Scientist: The site we want to bind on the DUF1844 domain-containing protein, from Bacteria, poses a mixed chemical problem. It is a helical surface where greasy leucines and valine lie beside small glycine and serine, with acids and lysines close by. An antibody must cover the grease without stranding a charge. What are we working from?

Colleague: No binding data exist here: both the structures and the effects we discuss are computed by a prediction model, not measured. Residues are numbered sequentially along each chain.

Target sequence: MEKHTTEPLDYPQVNFTNFVISLSTSALFQFGDFPEYEGGKAEKNLPAAKQTIDILDMLNEKTKGNLDQNEASLIQGVLYELKMRYVKEKV
Starting heavy and light chains: VH: EVKLVESGGGLVKPGGSLKLSCAASGFNTNLARMSWVRQTPEKRLEWVATIGLLALGVYSLDSVKGRFTFFRDNARNTLYLQMSSLRSEDTAMYFCSRDEPPPGLDYWGQGTLVTVSS VL: DVLMTQTPLSLPVGLGDQASISCRSSQSLLHEDIDIKLEWYLQKPGQSPKLLIYKDSNLQSGVPDRFSGSGSGTDFTLKISRVEAEDLGVYYCFQHYGYTSTFGGGTKLEIK

Predicted starting complex, target first:
Amino acid sequence: MEKHTTEPLDYPQVNFTNFVISLSTSALFQFGDFPEYEGGKAEKNLPAAKQTIDILDMLNEKTKGNLDQNEASLIQGVLYELKMRYVKEKV
Amino acid sequence: EVKLVESGGGLVKPGGSLKLSCAASGFNTNLARMSWVRQTPEKRLEWVATIGLLALGVYSLDSVKGRFTFFRDNARNTLYLQMSSLRSEDTAMYFCSRDEPPPGLDYWGQGTLVTVSS
Amino acid sequence: DVLMTQTPLSLPVGLGDQASISCRSSQSLLHEDIDIKLEWYLQKPGQSPKLLIYKDSNLQSGVPDRFSGSGSGTDFTLKISRVEAEDLGVYYCFQHYGYTSTFGGGTKLEIK
Repeated sequence: MEKHTTEPLDYPQVNFTNFVISLSTSALFQFGDFPEYEGGKAEKNLPAAKQTIDILDMLNEKTKGNLDQNEASLIQGVLYELKMRYVKEKV
Repeated sequence: EVKLVESGGGLVKPGGSLKLSCAASGFNTNLARMSWVRQTPEKRLEWVATIGLLALGVYSLDSVKGRFTFFRDNARNTLYLQMSSLRSEDTAMYFCSRDEPPPGLDYWGQGTLVTVSS
Repeated sequence: DVLMTQTPLSLPVGLGDQASISCRSSQSLLHEDIDIKLEWYLQKPGQSPKLLIYKDSNLQSGVPDRFSGSGSGTDFTLKISRVEAEDLGVYYCFQHYGYTSTFGGGTKLEIK
């Protein structure tokens, strides 16, 4: 059975995984991958991207010992990718 | 059990197009870093591209930029490599691999052969 | 791009001999901002490449301890203490440099 929430439409469940994915999506916008709104231009905001990475670093540290294997693997993978992307964008 | 199966290779003329597939099982490709590596007829290995988990980064050889597009179909757990404007130097066996640093390219498919010839 | 140069290109050995394969990078893999690592792969005839060594010196699961990796910076070495028939094939070094990656040209290990 497909779930269509009654209201509001299809908000994601609140959990660690969805929060980390949400932050990674914010980083993509900050790297300039998508316009922030229809008709707008995608623009890089490297300081904001760095801040998002720092937030994820802080979350990874504060949650040490409290994540299951999938959660730990996810945030570490996201951090690896965003840090690599940040290095590329600085050059 | 992790398995990767490439398909879609074939013979194509210069300037032509092909779409390669990498069907994965045993893990979710959207939550993994995935790479394409090709092996030339001279047996040289050449990294072609990497797509990060959640598509957070996509990286490729300069020589394929603008000609090759890399993407996932999450519903099919399959990577695609859309090739266009193919050149003779693109002739190779194309492998997909899971790229987990560490340890690295830890699972490889069997490869699919692309031959670009007039 | 970082060029990886392997020597020798061909290495004939006798079974039970020690073998040593060198890989040199055009730039140091020691980097302030990126944790760049060197990997070694073996491709046996008719097979896909197989990871042997990662992070310069760590053995991948299932790899015999007669294999060892060493080196840092620009110079890296793969050693086999006692070559067995199953070790024959082409060895490749591989580096990740942030957002690009490069294989060495390969070293064919073969019976003399």

In the starting model, heavy-chain R33 pairs with target E81, while heavy-chain L53 and L56 cover the greasy patch around target V78. Light-chain I34 and Y99 reach target V87 and K88.

Scientist: Take the first mutant, with heavy-chain N28I and L31Y, both in CDR-H1. What happens?

Colleague: Predicted affinity is higher, so both substitutions enter the template. N28 has no steady target contact; I28 packs on target N70, and its backbone hydrogen-bonds there. L31 only grazes target L74, whereas Y31 packs on target T17 and L74. The larger aromatic side chain probably helps cover this patch, but the two changes aren't separated.

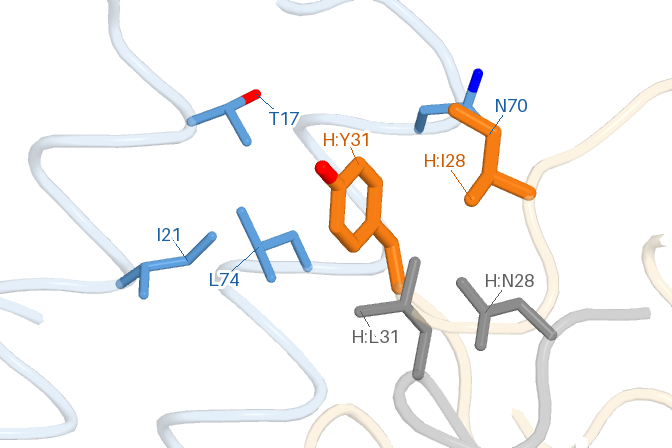
Close-up of heavy-chain N28I and L31Y, old side chains gray and new ones orange, with target T17, I21, N70 and L74 in blue. In every panel, a dashed line is a polar contact in that particular model; the text counts only contacts that most of the models share.

Scientist: Next is heavy-chain P102Y, a single substitution in CDR-H3.

Colleague: This mutant is predicted to bind more tightly and becomes the template. The local contacts don't explain why: P102 and Y102 both sit at the edge of target Q76. Elsewhere, the backbone of light-chain G98 gains a hydrogen bond to target Y80.

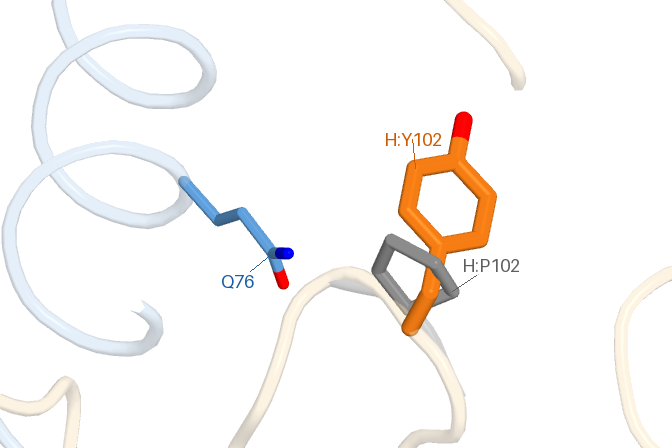
Close-up of heavy-chain P102Y beside target Q76.

Scientist: What about heavy-chain F27T in CDR-H1 together with L53R in CDR-H2?

Colleague: A large predicted loss, so the template stands. F27 merely brushes target Q69 and N70, and T27 loses even that. L53 packs on target L74, G77 and V78; R53 keeps G77, adds E81 and hydrogen-bonds to S73. A long charged side chain may suit this greasy patch poorly, though T27 could share the blame.

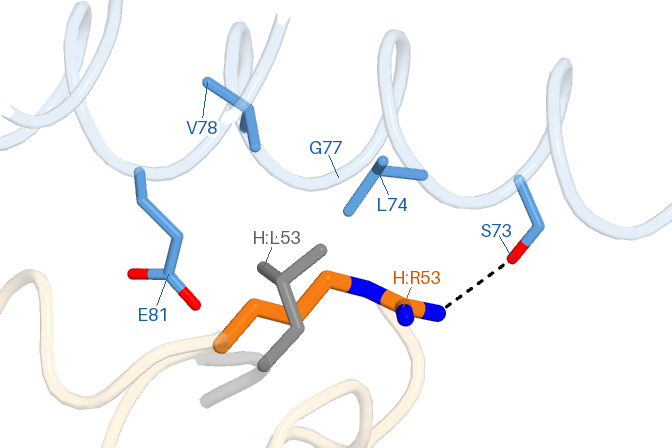
Close-up of heavy-chain L53R with target S73, L74, G77, V78 and E81.

Scientist: Now a mutant with four substitutions: heavy-chain G26W and R33L in CDR-H1, heavy-chain G52Q in CDR-H2, and light-chain D33E in CDR-L1.

Colleague: It is a far poorer predicted binder and is dropped. In the template, the G26 backbone hydrogen-bonds to target Q69, R33 forms a salt bridge with target E81, G52 sits near E81, and light-chain D33 pairs with target K90. The model can't place the mutant reliably, so its new contacts can't be read. Losing the arginine's charge plausibly hurts, but nothing here isolates it.

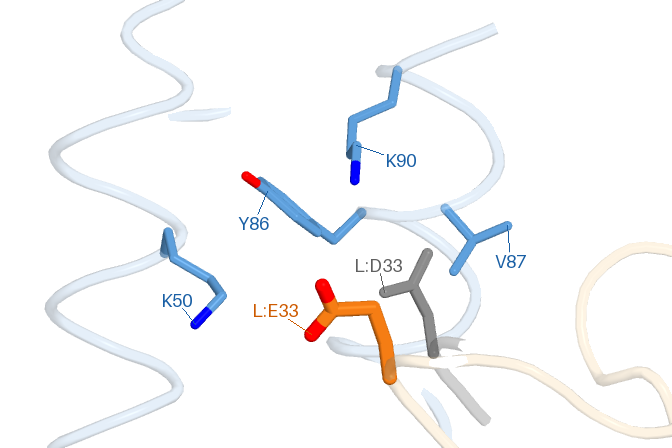
Close-up of light-chain D33E with target K50, Y86, V87 and K90.

Scientist: Then heavy-chain Y31L in CDR-H1, with P101H in CDR-H3?

Colleague: This one ranks far lower, and the template is unchanged. Y31 packs on target T17 and L74, while L31 just skims L74. H101 still packs on target Y80, as P101 does. Losing the aromatic ring is the likelier cause, although the histidine can't be cleared.

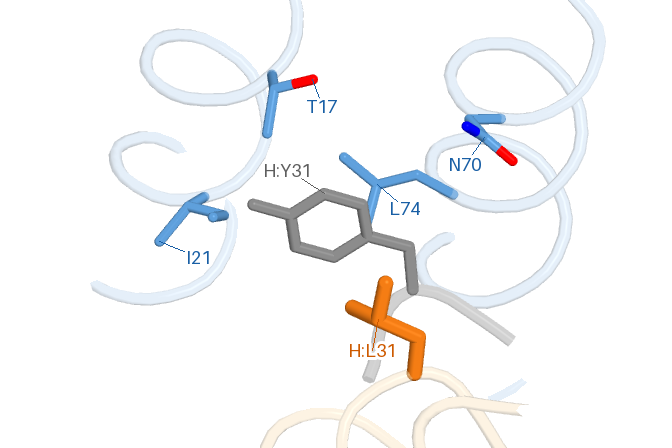
Close-up of heavy-chain Y31L with target T17, I21, N70 and L74.

Scientist: And heavy-chain G26H in CDR-H1 with light-chain Y99D in CDR-L3?

Colleague: Predicted affinity is much lower, so neither is kept. Before the change, the G26 backbone bonds to target Q69, and light-chain Y99 packs on target M84 and hydrogen-bonds to its backbone. Afterwards the model offers no dependable placement. Aspartate lacks tyrosine's aromatic bulk, which may matter, but the two substitutions remain entangled.

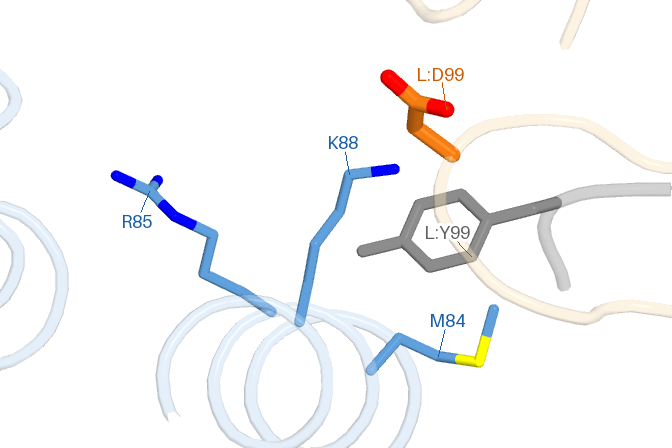
Close-up of light-chain Y99D with target M84, R85 and K88.

Scientist: Light-chain L59R in CDR-L2 comes alone. Does it matter?

Colleague: Hardly: predicted affinity is about level, and the template stays. Neither L59 nor R59 makes a steady target contact, which fits a position outside the interface.

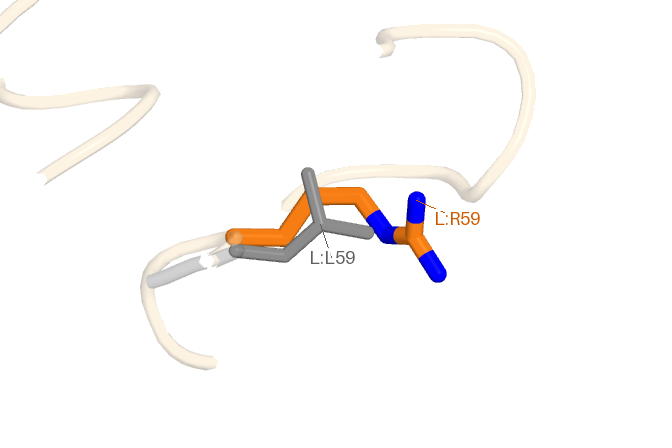
Close-up of light-chain L59R, with no target residue near enough to be drawn.

Scientist: How does heavy-chain A32V in CDR-H1 fare with light-chain G98L in CDR-L3?

Colleague: The pair ranks about equal to the template, which is retained. Both A32 and V32 lightly touch target S73. Light-chain G98 gives up its backbone bond to target Y80, and L98 packs on target V87 instead. One contact may simply offset the other.

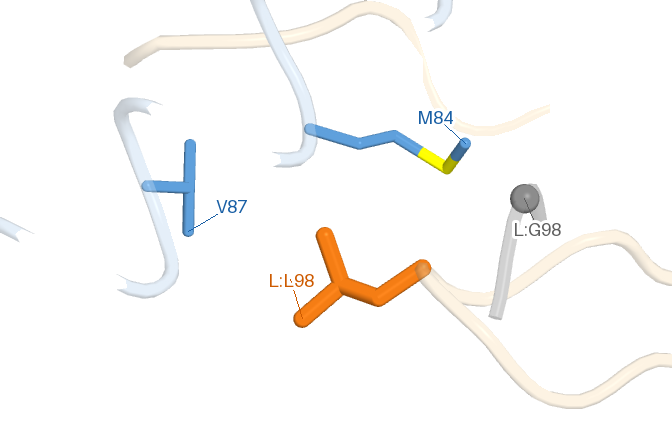
Close-up of light-chain G98L with target M84 and V87, the old binder laid onto the new pose.

Scientist: Next, heavy-chain L54I in CDR-H2 and light-chain I34G in CDR-L1.

Colleague: There is no real predicted change, and the template holds. L54 packs on target I21 and L74, and light-chain I34 on target V87; I54 and G34 hold no steady contact. That tolerance is surprising. Heavy-chain R33 does gain packing on target G77 and E81, which might compensate.

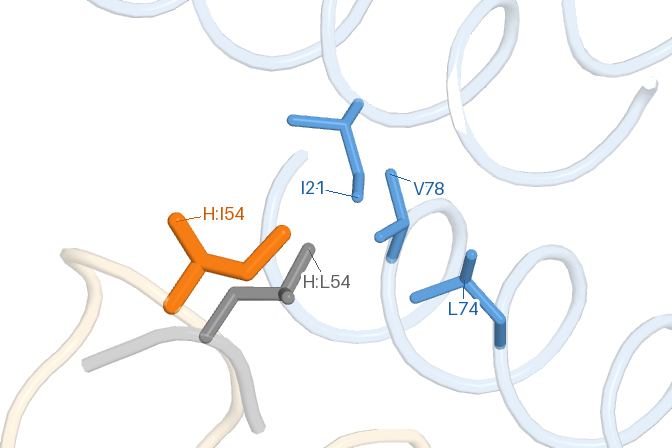
Close-up of heavy-chain L54I with target I21, L74 and V78.

Scientist: What if heavy-chain L53 in CDR-H2 becomes alanine, L53A, alongside light-chain Y97N in CDR-L3?

Colleague: The double mutant is a better predicted binder, and both substitutions join the template. L53 packs on target L74, G77 and V78, while A53 keeps only G77. Light-chain Y97 and N97 both lie at the margin, near target Y80. Heavy-chain L54 and L56 now pack on target V78, so a smaller residue at 53 may leave room for them. The separate contributions are unknown.

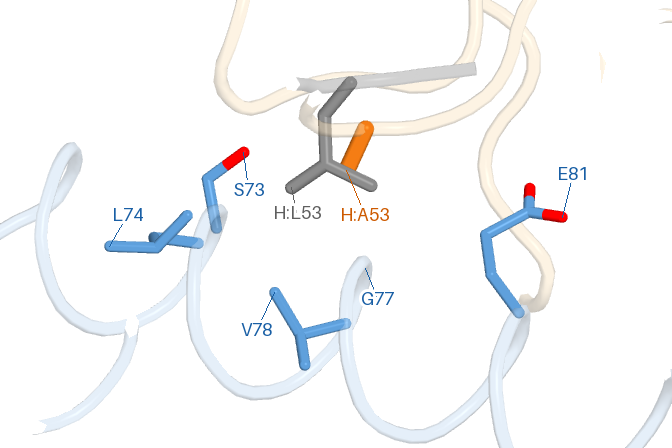
Close-up of heavy-chain L53A with target S73, L74, G77, V78 and E81.

Scientist: Heavy-chain R33K in CDR-H1 keeps the positive charge. Is that enough?

Colleague: No, it is predicted to bind more weakly, and R33 stays in the template. R33 packs on target Y80 and forms a salt bridge with target E81. K33 still packs on Y80 and hydrogen-bonds to it, but the salt bridge is gone. As the only substitution, this points to the lost pairing as the probable cause.

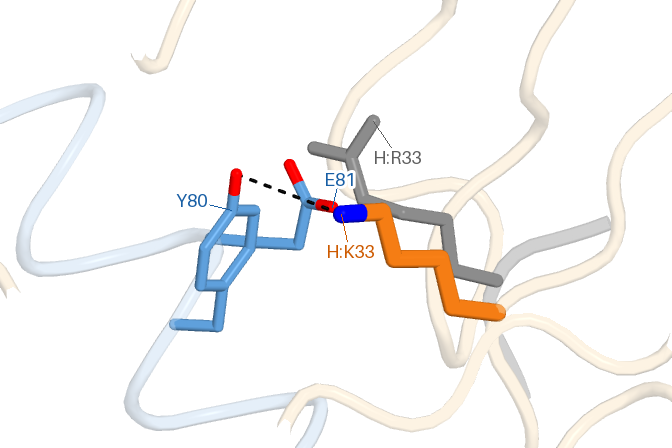
Close-up of heavy-chain R33K with target Y80 and E81.

Scientist: Another mutant with four: heavy-chain G26D in CDR-H1 and L54I in CDR-H2, light-chain I34F in CDR-L1 and G98H in CDR-L3.

Colleague: It ranks lower, so the template survives. D26 grazes target N70 where G26 grazes Q69. I54 keeps target I21 but loses L74 and V78. Light-chain F34 trades target V87 for Y80, K83 and M84, and H98 loses G98's light touch on Y80 and M84. Which change costs most can't be told.

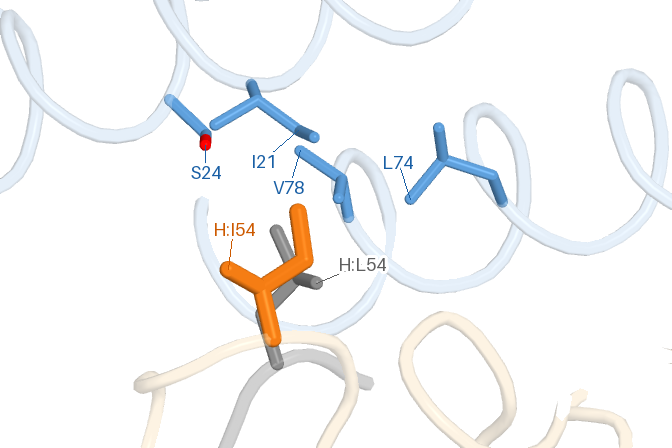
Close-up of heavy-chain L54I with target I21, S24, L74 and V78.

Scientist: Consider heavy-chain Y31T in CDR-H1 with A53L in CDR-H2, the latter restoring the starting leucine.

Colleague: A predicted loss, with the template unchanged. Y31 packs on target T17, N70 and L74; T31 keeps only L74. L53 regains packing on L74 and V78 besides G77, yet the mutant still falls short. Losing the aromatic ring could outweigh those contacts, but the pair isn't resolved.

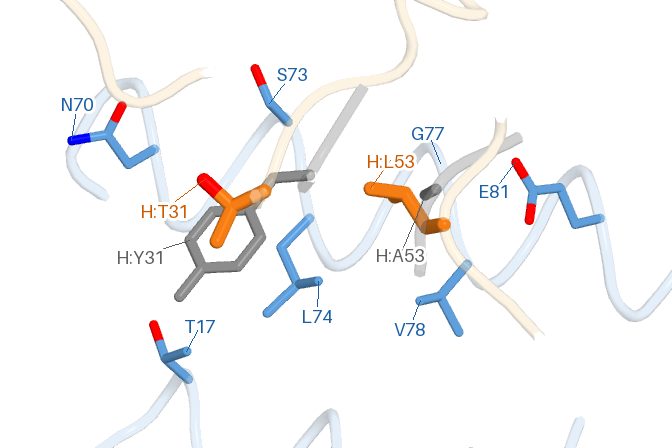
Close-up of heavy-chain Y31T and A53L with target T17, N70, S73, L74, G77, V78 and E81.

Scientist: And two CDR-H2 neighbours, heavy-chain L56S and G57V?

Colleague: This is a much poorer predicted binder and is rejected. L56 packs on target L28, V78 and E81, whereas S56 has no steady contact. G57 touches the edge of E81, and V57 the edge of L28. Serine is small and polar, so it probably can't replace leucine on this greasy surface, though V57 may add to the harm.

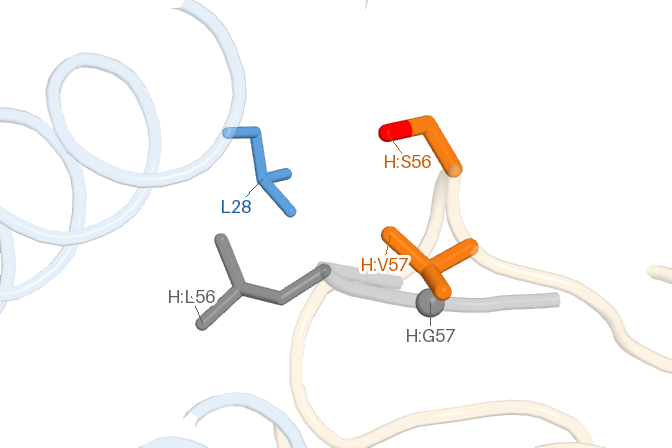
Close-up of heavy-chain L56S and G57V with target L28, the old binder laid onto the new pose.

Scientist: Here is a scattered set: heavy-chain A32N in CDR-H1, V58K in CDR-H2 and P103V in CDR-H3, plus light-chain L59R in CDR-L2.

Colleague: Predicted affinity is higher, and all four enter the template. Their own contacts don't explain it: A32 and N32 both just touch target S73, and the other three positions have no steady contact before or after. Elsewhere, heavy-chain L56 gains target S24 and Y102 now packs on target Y80. L59R alone was neutral in an earlier template, but the gain can't be assigned.

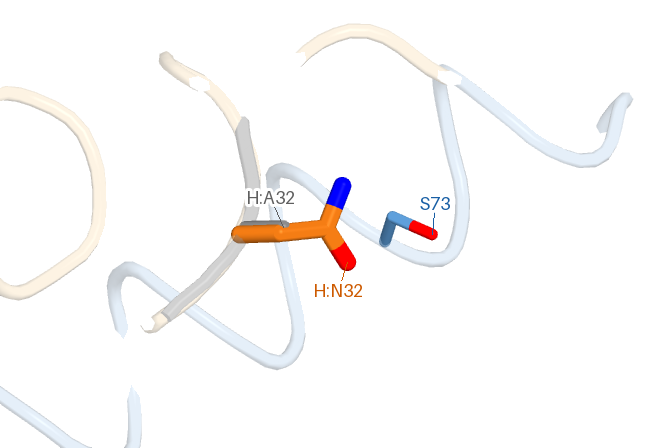
Close-up of heavy-chain A32N with target S73.

Scientist: What about heavy-chain Y31F in CDR-H1 with light-chain I34V in CDR-L1?

Colleague: The mutant is predicted to bind about as well as the template, which is kept. F31 still packs on target T17, N70 and L74, losing only S73. Light-chain V34 holds target V87 and adds M84. The ring seems to matter more than tyrosine's hydroxyl, a reading that also fits the weaker leucine and threonine mutants.

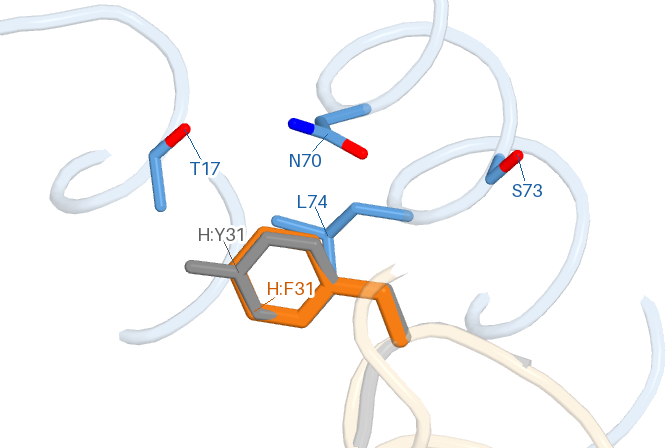
Close-up of heavy-chain Y31F with target T17, N70, S73 and L74.

Scientist: So which design ends up on top?

Colleague: The template carrying heavy-chain N28I, L31Y, A32N, L53A, V58K, P102Y and P103V, with light-chain L59R and Y97N. It ranks far higher than the start, and its modelled interface is confident.

Best predicted heavy and light chains: VH: EVKLVESGGGLVKPGGSLKLSCAASGFITNYNRMSWVRQTPEKRLEWVATIGALALGKYSLDSVKGRFTFFRDNARNTLYLQMSSLRSEDTAMYFCSRDEPYVGLDYWGQGTLVTVSS VL: DVLMTQTPLSLPVGLGDQASISCRSSQSLLHEDIDIKLEWYLQKPGQSPKLLIYKDSNRQSGVPDRFSGSGSGTDFTLKISRVEAEDLGVYYCFQHNGYTSTFGGGTKLEIK

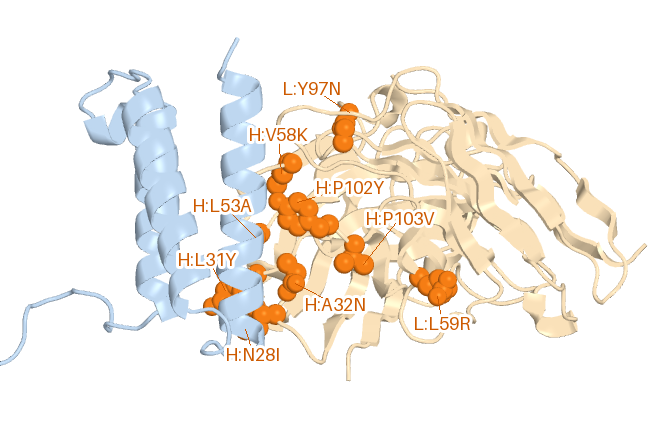
The whole final complex, target pale blue and binder pale orange, with side chains that differ from the start as orange spheres.

Scientist: What does this target want from a binder?

Colleague: The predictions favor an aromatic residue at heavy-chain 31, over target T17 and L74, and arginine at 33 to pair with target E81; lysine is a poorer substitute. Heavy-chain 56 appears to need a greasy side chain such as leucine against target L28 and V78. At 53, small alanine looks better than leucine, and arginine looks worse, though every test there had a partner. Tyrosine at 102 is favored on its own evidence.

Heavy-chain 54 is less clear: isoleucine is tolerated in one mutant and part of a weaker one in another. On the light chain, position 34 accepts valine or even glycine, while phenylalanine appears only in a weaker combination. Y99 is worth keeping for its contacts with target M84 and K88. Avoid replacing heavy-chain G26: tryptophan, histidine and aspartate all appear in losing mutants, though never alone.